Interviewer: An arginine on one strand of our target, GTP diphosphokinase, stands out: it meets backbone, an acidic side chain and an aromatic ring from the 82-residue starting minibinder.

The target is: MNQWDQFLTPYKQAVDELKVKLKGMRKQYEVGEQASPIEFVTGRVKPIASIIDKANKRQIPFDRLREEMYDIAGLRMMCQFVEDIDVVVNILRQRKDFKVIEERDYIRNTKESGYRSYHVIIEYPIEHYKAKNLYWLRFRFVH

The starting binder is: NEELKMAILLIPADDIFYYANQNPVMRELLDALQRKLEELDPDSEDYKTLKRIIDEGVKTGTVDSPDDEHFVFEILYNIYNQ

Co-folded model of the target and the binder:
């Protein structure tokens, strides 16, 4: 396993864990007879070449990537209604297993298109036997 | 056309530029942005913004400002969701 594969393993783990948590949230609505606010969840980790190119463009030292690059890993959530985005974002703010550290609202620009999105950066812990490290993941909610 | 609509909702904007030579969906999305650029008034702010995003994306394979990503997907959404 090369250095990049080792570096990316916690990000891949975080994406997998968060997909399970978000899909579990969707199932709770289905059991409760309510329409789920989340229709689809996907997630991915950036290709290594994209990480390198962005780090060079932003002048981020490679030994500082975890601390300075916010979107190495990301999840995408599709919601049927704009109001559903607000519901899910509020649930994320209340969770105890990670922390919301940044939000950006792209919903209120409706003049030229129906495309609306909301971005959230979270700080997600991954525990290893000798350490707990914090990893940033970017969520994008779309309608 | 449905494949393109799903891609717009689910992909990072980086993928449009990074995979344009490897994935026909990404190639079509990049081509759509370039055609949109050709329609815009060269003196307009939208032209200047889109040209910068395309030039940087083609060179680096990345679109990492959330504002730039939103701008790209607004355009693509309009093209394919008339």
């Amino acid at each position: 396993m090369n250095q990049w594969d080792q570096f990316l393993t916690p990000y891949k783990q975080a994406v997998d864990e968060l997909k399970v948590k978000l899909k579990g949230m969707r199932k709770q609505y289905e059991v409760g007879e309510q329409a789920s606010p989340i229709e689809f969840v996907t997630g991915r980790v950036k290709p290594i070449a994209s990480i390198i190119d962005k780090a060079n463009k932003r002048q981020i030292p490679f030994d500082r990537l975890r601390e300075e690059m916010y979107d190495i890993a990301g999840l995408r959530m599709m919601c049927q209604f704009v109001e559903d985005i607000d519901v899910v974002v509020n649930i994320l703010r209340q969770r105890k297993d990670f922390k919301v550290i940044e939000e950006r609202d792209y919903i209120r620009n409706t003049k030229e298109s129906g495309y609306r999105s909301y971005h959230v950066i979270i700080e997600y812990p991954i525990e290893h036997y000798k350490a707990k490290n914090l990893y940033w993941l970017r969520f994008r909610f779309v309608h | 056309n449905e494949e393109l609509k799903m891609a717009i909702l689910l992909i990072p904007a980086d993928d449009i530029f990074y995979y344009a030579n490897q994935n026909p969906v990404m190639r079509e999305l990049l081509d759509a942005l370039q055609r949109k650029l050709e329609e815009l008034d060269p003196d307009s702010e939208d032209y200047k913004t889109l040209k910068r995003i395309i030039d940087e994306g083609v060179k680096t394979g990345t679109v990492d400002s959330p504002d730039d990503e939103h701008f790209v997907f607004e355009i693509l959404y309009n093209i394919y969701n008339q």

Designer: Every structure and outcome here comes from computation, not from an experiment. Each round mutates the parent sequence, the best binder so far.

Interviewer: Is the interaction likely to be reinforced by Pro12→Asp and Asp64→Val?

Designer: Yes, likely reinforced, and both loop mutations are kept. Pro12 rests against the target's Arg44, whereas Asp12 forms salt bridges with Arg44, Lys46, Arg76 and Arg138. Asp64 only grazes the target, while valine lies against its Lys57 and Arg58, presumably along their hydrocarbon stems. Either mutation could supply the gain.

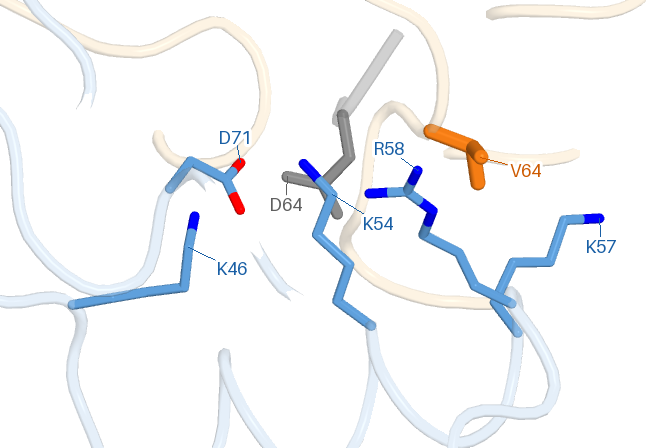
Asp64→Val near target Lys54, Lys57 and Arg58, with the old side chain gray, the new one orange and target residues blue. Dashes in these pictures mark polar contacts in a single prediction; the text counts only contacts that most of the models share.

Interviewer: After Tyr18→Phe and Asn78→Asp, does it bind more or less avidly?

Designer: More avidly, the prediction suggests, so both stay. Without its hydroxyl, the helix 2 ring extends its contact from target Ala49 to Ser50 and Asp53. In helix 5, Asp78 still touches target Ser113 and adds a hydrogen bond, as suits a strong acceptor.

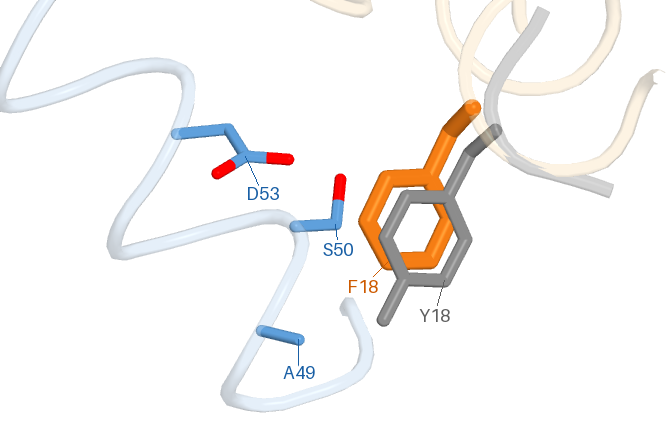
Tyr18→Phe beside target Ala49, Ser50 and Asp53.

Interviewer: Say whether Leu9→Glu with Glu74→Tyr raises binding.

Designer: It doesn't; predicted binding falls sharply, and no reliable complex emerges. In the parent sequence, Leu9 in helix 1 touches target Val142, and Glu74 in helix 5 meets target Ser113 and Tyr115. A carboxylate beside valine may be costly, but the bulky tyrosine could also be responsible.

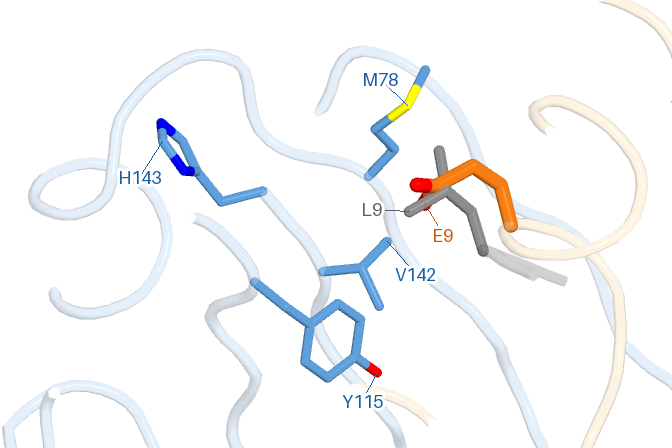
Leu9→Glu laid onto the earlier pose, near target Met78, Tyr115 and Val142.

Interviewer: Do Thr62→Asp and Glu69→Trp render the binder less effective?

Designer: Yes, far less effective as modelled, with its placement uncertain. The loop's Thr62 normally leans on target Lys54 and Lys57, while Glu69 in helix 5 pairs with target Arg138 and Arg140. Tryptophan might crowd those arginines, or aspartate might fit the loop poorly.

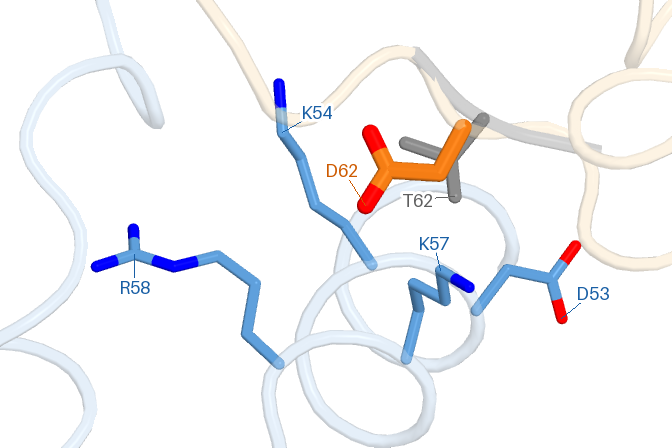
Thr62→Asp laid onto the earlier pose, near target Asp53, Lys54 and Lys57.

Interviewer: Are Asp14→Gly and Glu69→Ala likely to reinforce the interaction?

Designer: No, likely undermined severely, leaving no trustworthy pose. Both remove acids that pair with the target: Asp14 with its Lys46 and Lys54, Glu69 with its arginines. Glycine may also loosen helix 2.

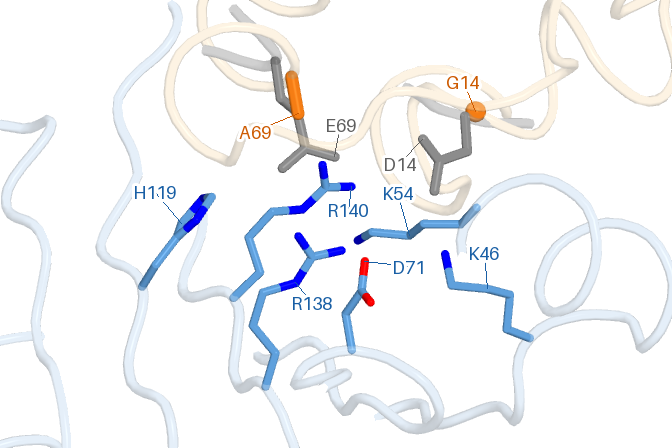
Asp14→Gly and Glu69→Ala with target Lys46, Lys54, Arg138 and Arg140.

Interviewer: After Asp46→Tyr and Val63→Leu, is binding more or less avid?

Designer: Less avid, by prediction. The binder's Tyr46, in helix 4, finds no lasting partner. Leu63 touches target Arg58 but gives up Val63's backbone hydrogen bond to Lys54, and its loop neighbours lose contact with target Lys57. The longer side chain may unseat the loop.

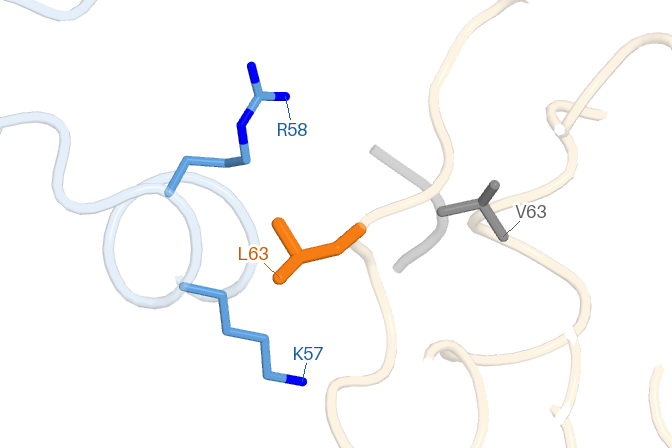
Val63→Leu beside target Lys57 and Arg58.

Interviewer: Say whether Asp15→Glu with Phe73→His raises binding.

Designer: It does in the model, and both join the parent sequence. Asp15 in helix 2 has no regular partner, but glutamate, one carbon longer, reaches target Arg76. In helix 5, His73 keeps the ring contacts with target Tyr115 and Arg140 and adds a hydrogen bond to Tyr115. Meanwhile, the binder's Asp12 trades target Lys46 for Arg140.

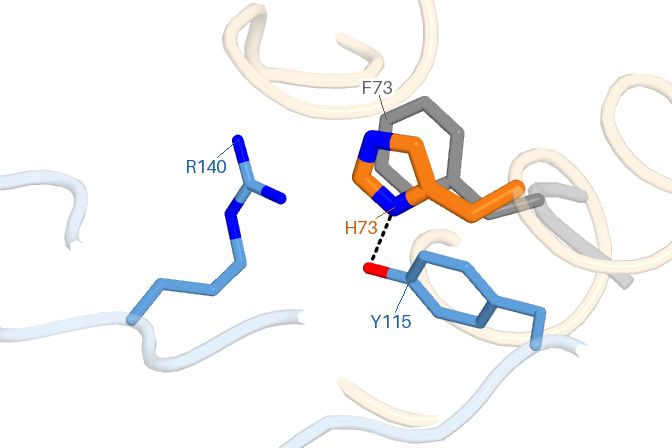
Phe73→His beside target Tyr115 and Arg140.

Interviewer: Do Leu9→Arg and Tyr77→Trp make it less effective?

Designer: No; it is predicted to be about equally effective, and neither is kept. Arg9 retains target Val142 and the backbone bond to Arg140, exchanging Tyr115 for Met78 and a hydrogen bond to the His143 backbone. Trp77 in helix 5 covers target Gly114 and Tyr115, as tyrosine does.

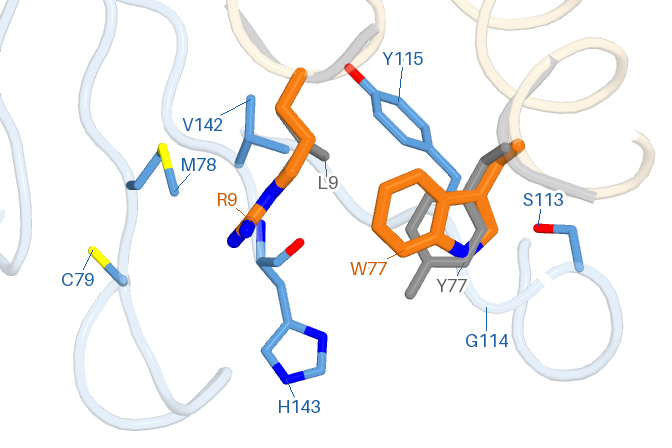
Leu9→Arg and Tyr77→Trp with target Met78, Gly114, Tyr115 and Val142.

Interviewer: Is the interaction likely to be reinforced by Leu10→Met and His70→Arg?

Designer: No, likely undermined, and greatly. Met10 in helix 1 keeps leucine's backbone bonds while shifting from target Phe40 to Thr42, Arg76 and Met78. Arg70 in helix 5 still meets target Tyr106, but loses histidine's contact with Tyr115 and hydrogen bond to Ser117. A compact ring may fit those tyrosines better, though neither mutation is tested alone.

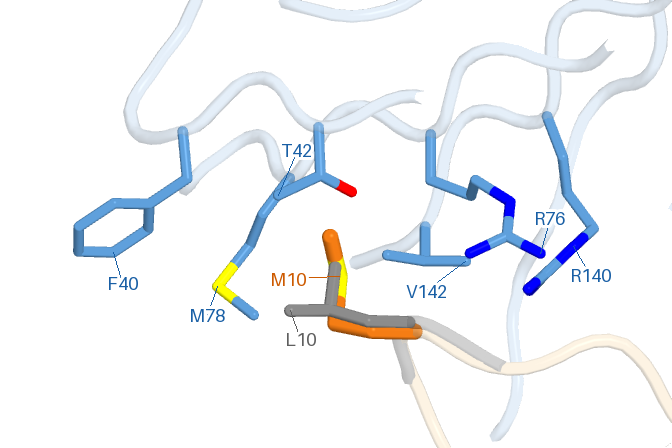
Leu10→Met near target Phe40, Thr42, Arg76 and Met78.

Interviewer: After Leu10→Phe and Ile11→Val, does it bind more or less avidly?

Designer: Apparently neither; computed binding looks unchanged. Val11 preserves the loop's backbone bond to target Arg140. Phe10 finds the same partners as methionine, which hints that His70→Arg is the costlier mutation in the previous round.

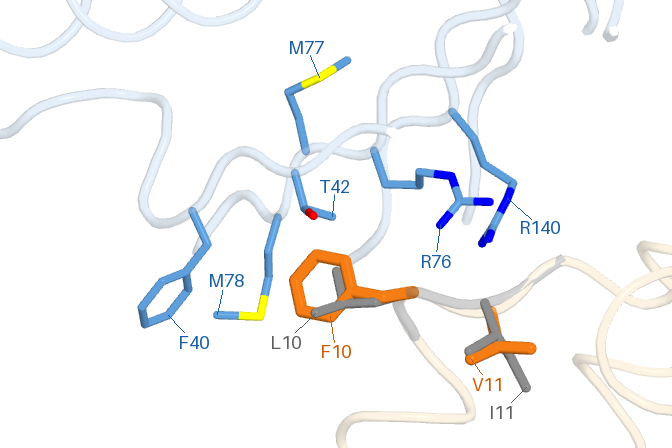
Leu10→Phe and Ile11→Val near target Thr42, Arg76, Met78 and Arg140.

Interviewer: Say whether Asp14→Asn with Thr60→Ala raises binding.

Designer: It doesn't; it lowers predicted binding steeply. Binder position 60, in helix 4, only brushes the target either way. Asparagine has aspartate's shape without its charge, and the salt bridges to target Lys46 and Lys54 disappear, along with hydrogen bonds from the binder's Val63 and His73. That charge seems valuable despite the target's nearby Asp71.

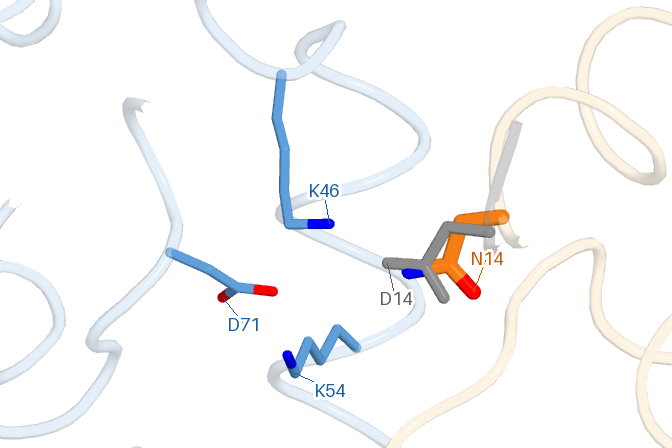
Asp14→Asn beside target Lys46, Lys54 and Asp71.

Interviewer: Do Thr60→Ile and Tyr77→Phe render it less effective?

Designer: Yes, less effective in the prediction. Ile60 picks up target Lys57 as the binder's Thr62 loses it. Phe77 still covers target Gly114 and Tyr115, but neighbouring Asp78 sits less snugly against target Ser113. These small shifts don't clearly explain the decline.

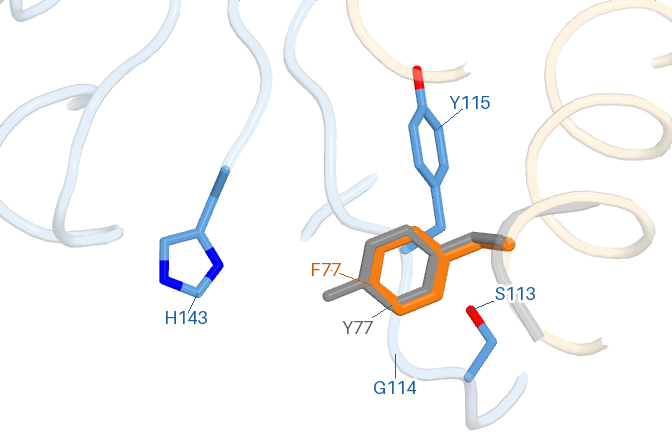
Tyr77→Phe beside target Ser113, Gly114 and Tyr115.

Interviewer: Are Leu9→Met and Val64→Ala likely to reinforce the interaction?

Designer: No, likely left as is. Flexible Met9 keeps leucine's partners and adds target Met78 and His143. Ala64 swaps valine's contact with target Lys57 and Arg58 for a backbone hydrogen bond to Arg58. Gains and losses may cancel.

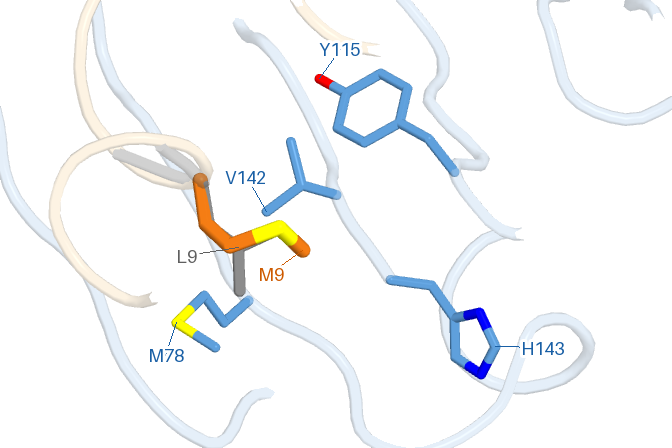
Leu9→Met among target Met78, Tyr115, Val142 and His143.

Interviewer: After Leu10→Thr and Asp78→Tyr, is binding more or less avid?

Designer: Less avid, the model suggests. Thr10 stays against target Phe40 but loses the backbone bond to Arg140. Tyr78 lies on target Glu112 and Ser113 without aspartate's hydrogen bond, and the binder's Asp14 parts from target Lys54. Added bulk apparently fails to replace those polar links.

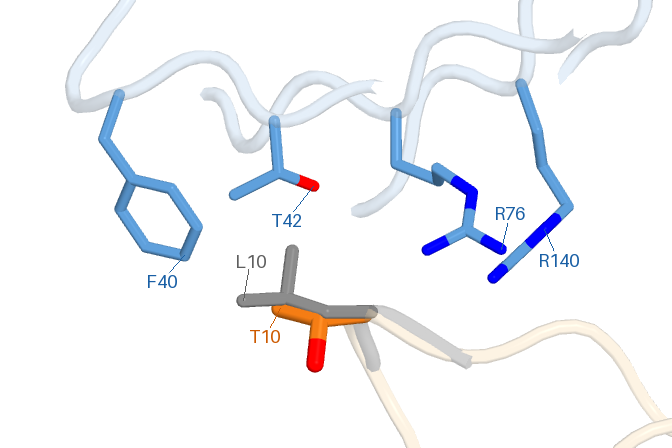
Leu10→Thr near target Phe40, Arg76 and Arg140.

Interviewer: Say whether Glu15→Arg with Pro66→Lys raises binding.

Designer: It doesn't; expected binding drops heavily, and the binder has no dependable placement. Glu15 ordinarily pairs with target Arg76, and Pro66 in helix 5 sits against target Arg104. Both mutations put positive charge beside an arginine, so repulsion is plausible.

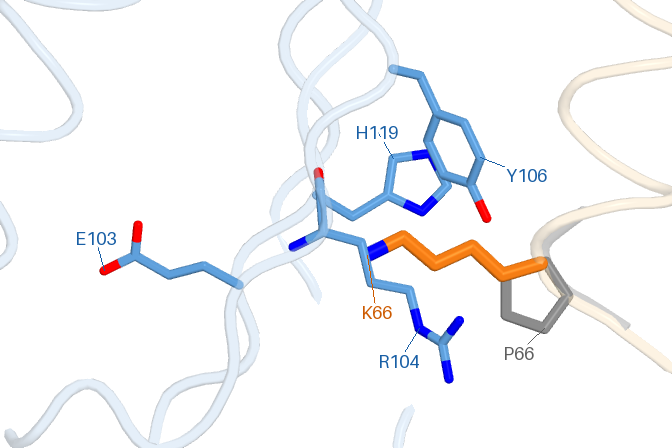
Pro66→Lys laid onto the earlier pose, near target Arg104 and Tyr106.

Interviewer: Do Phe18→His and Tyr19→Ala make it less effective?

Designer: Yes, much less effective by prediction, without a convincing complex. Phe18 covers target Pro47, Ala49 and Ser50, a patch that may prefer a nonpolar ring. Tyr19 only skims that proline, but could support the binder's own fold.

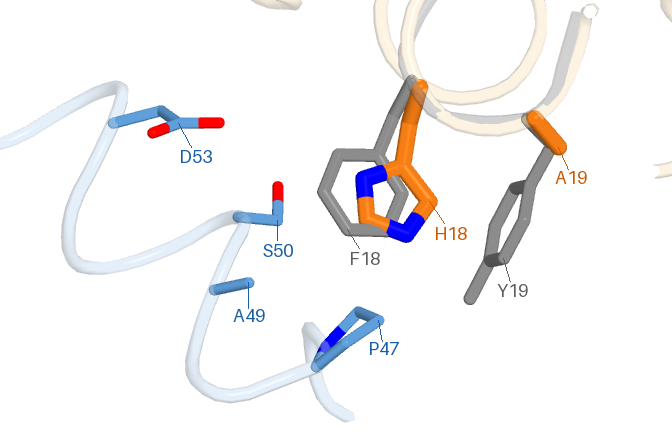
Phe18→His and Tyr19→Ala laid onto the earlier pose, near target Pro47, Ala49 and Ser50.

Interviewer: Is the interaction likely to be reinforced by Glu69→Gly and Glu74→Gln?

Designer: No, likely left about the same. Gly69 forfeits the salt bridge to target Arg138. Gln74 trades one with target Lys111 for a hydrogen bond to Thr110, while the binder's Asp46 takes up that lysine. Neither glutamate looks essential here, so the earlier losses involving position 69 may reflect the accompanying mutations or the particular replacements.

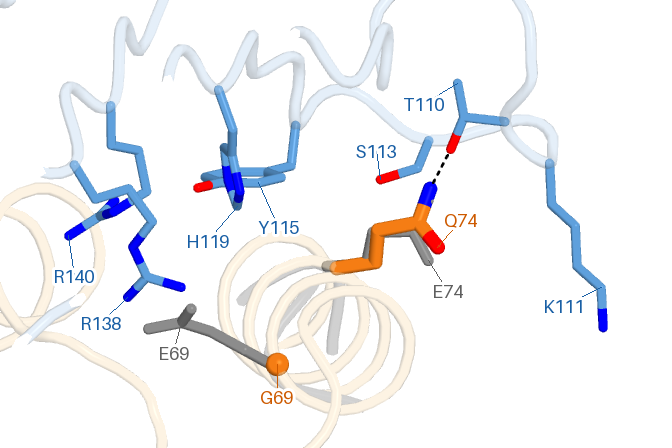
Glu69→Gly and Glu74→Gln with target Thr110, Lys111 and Arg138.

Interviewer: After Thr62→Glu and His73→Phe, does it bind more or less avidly?

Designer: Far less avidly, as computed, and its position is unresolved. Phenylalanine cannot make histidine's hydrogen bond to target Tyr115, yet earlier parent sequences dock with it. Suspicion therefore falls on replacing Thr62, which rests on target Lys54 and Lys57. Both acids tried there accompany large losses, perhaps because target Asp53 is close, though neither is isolated.

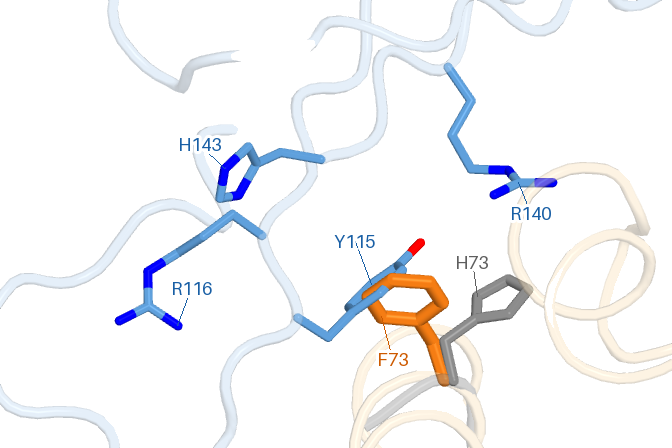
His73→Phe laid onto the earlier pose, near target Tyr115 and Arg140.

Interviewer: Say whether Leu9→Ala with Ile11→Tyr raises binding.

Designer: It doesn't; predicted binding is flat. Even small Ala9 touches target Met78 and Val142, and both positions keep their backbone bonds to target Arg140. Such bonds need no particular side chain, which may explain the tolerance.

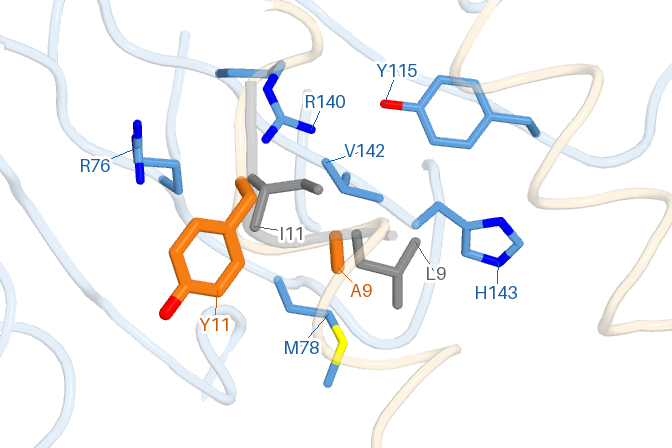
Leu9→Ala and Ile11→Tyr near target Met78, Arg140 and Val142.

Interviewer: Which design comes out best overall?

Designer: The one from round seven, predicted to bind far better than the start, with a confidently modelled interface. It carries Pro12→Asp, Asp15→Glu, Tyr18→Phe, Asp64→Val, Phe73→His and Asn78→Asp.

Its sequence is: NEELKMAILLIDADEIFFYANQNPVMRELLDALQRKLEELDPDSEDYKTLKRIIDEGVKTGTVVSPDDEHFVHEILYDIYNQ

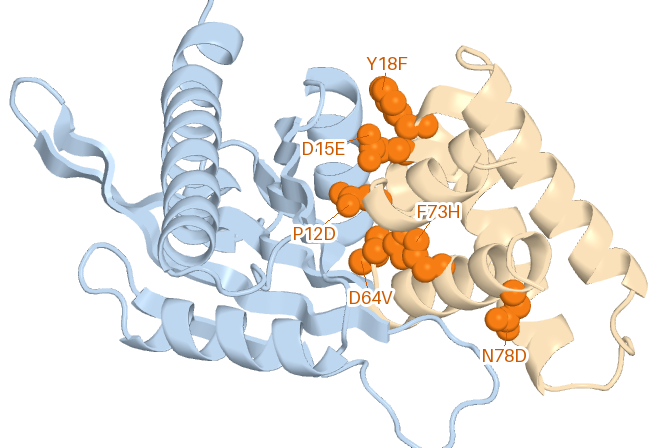
The whole final complex, with the target pale blue, the binder pale orange and side chains that differ from the start as orange spheres.

Interviewer: So what does this target want from a binder?

Designer: The predictions favor acids at binder positions 12, 14 and 15, facing the target's arginines and lysines, beside backbone hydrogen bonds from positions 9 to 11 to target Arg140. They favor phenylalanine at 18 and an uncharged Thr62, Val63 and Val64 loop along the target helix bearing Lys54 and Lys57. In helix 5, they favor histidines at 70 and 73 against target Tyr115, and aspartate at 78 for target Ser113.

Because the mutations come in pairs, individual preferences remain inferences. Binder positions 9 and 11 accept varied side chains, and the charges at 69 and 74 look dispensable. The predictions argue against acids at 9 or 62, positive charge at 15, 66 or 70, and removing the negative charge at 14.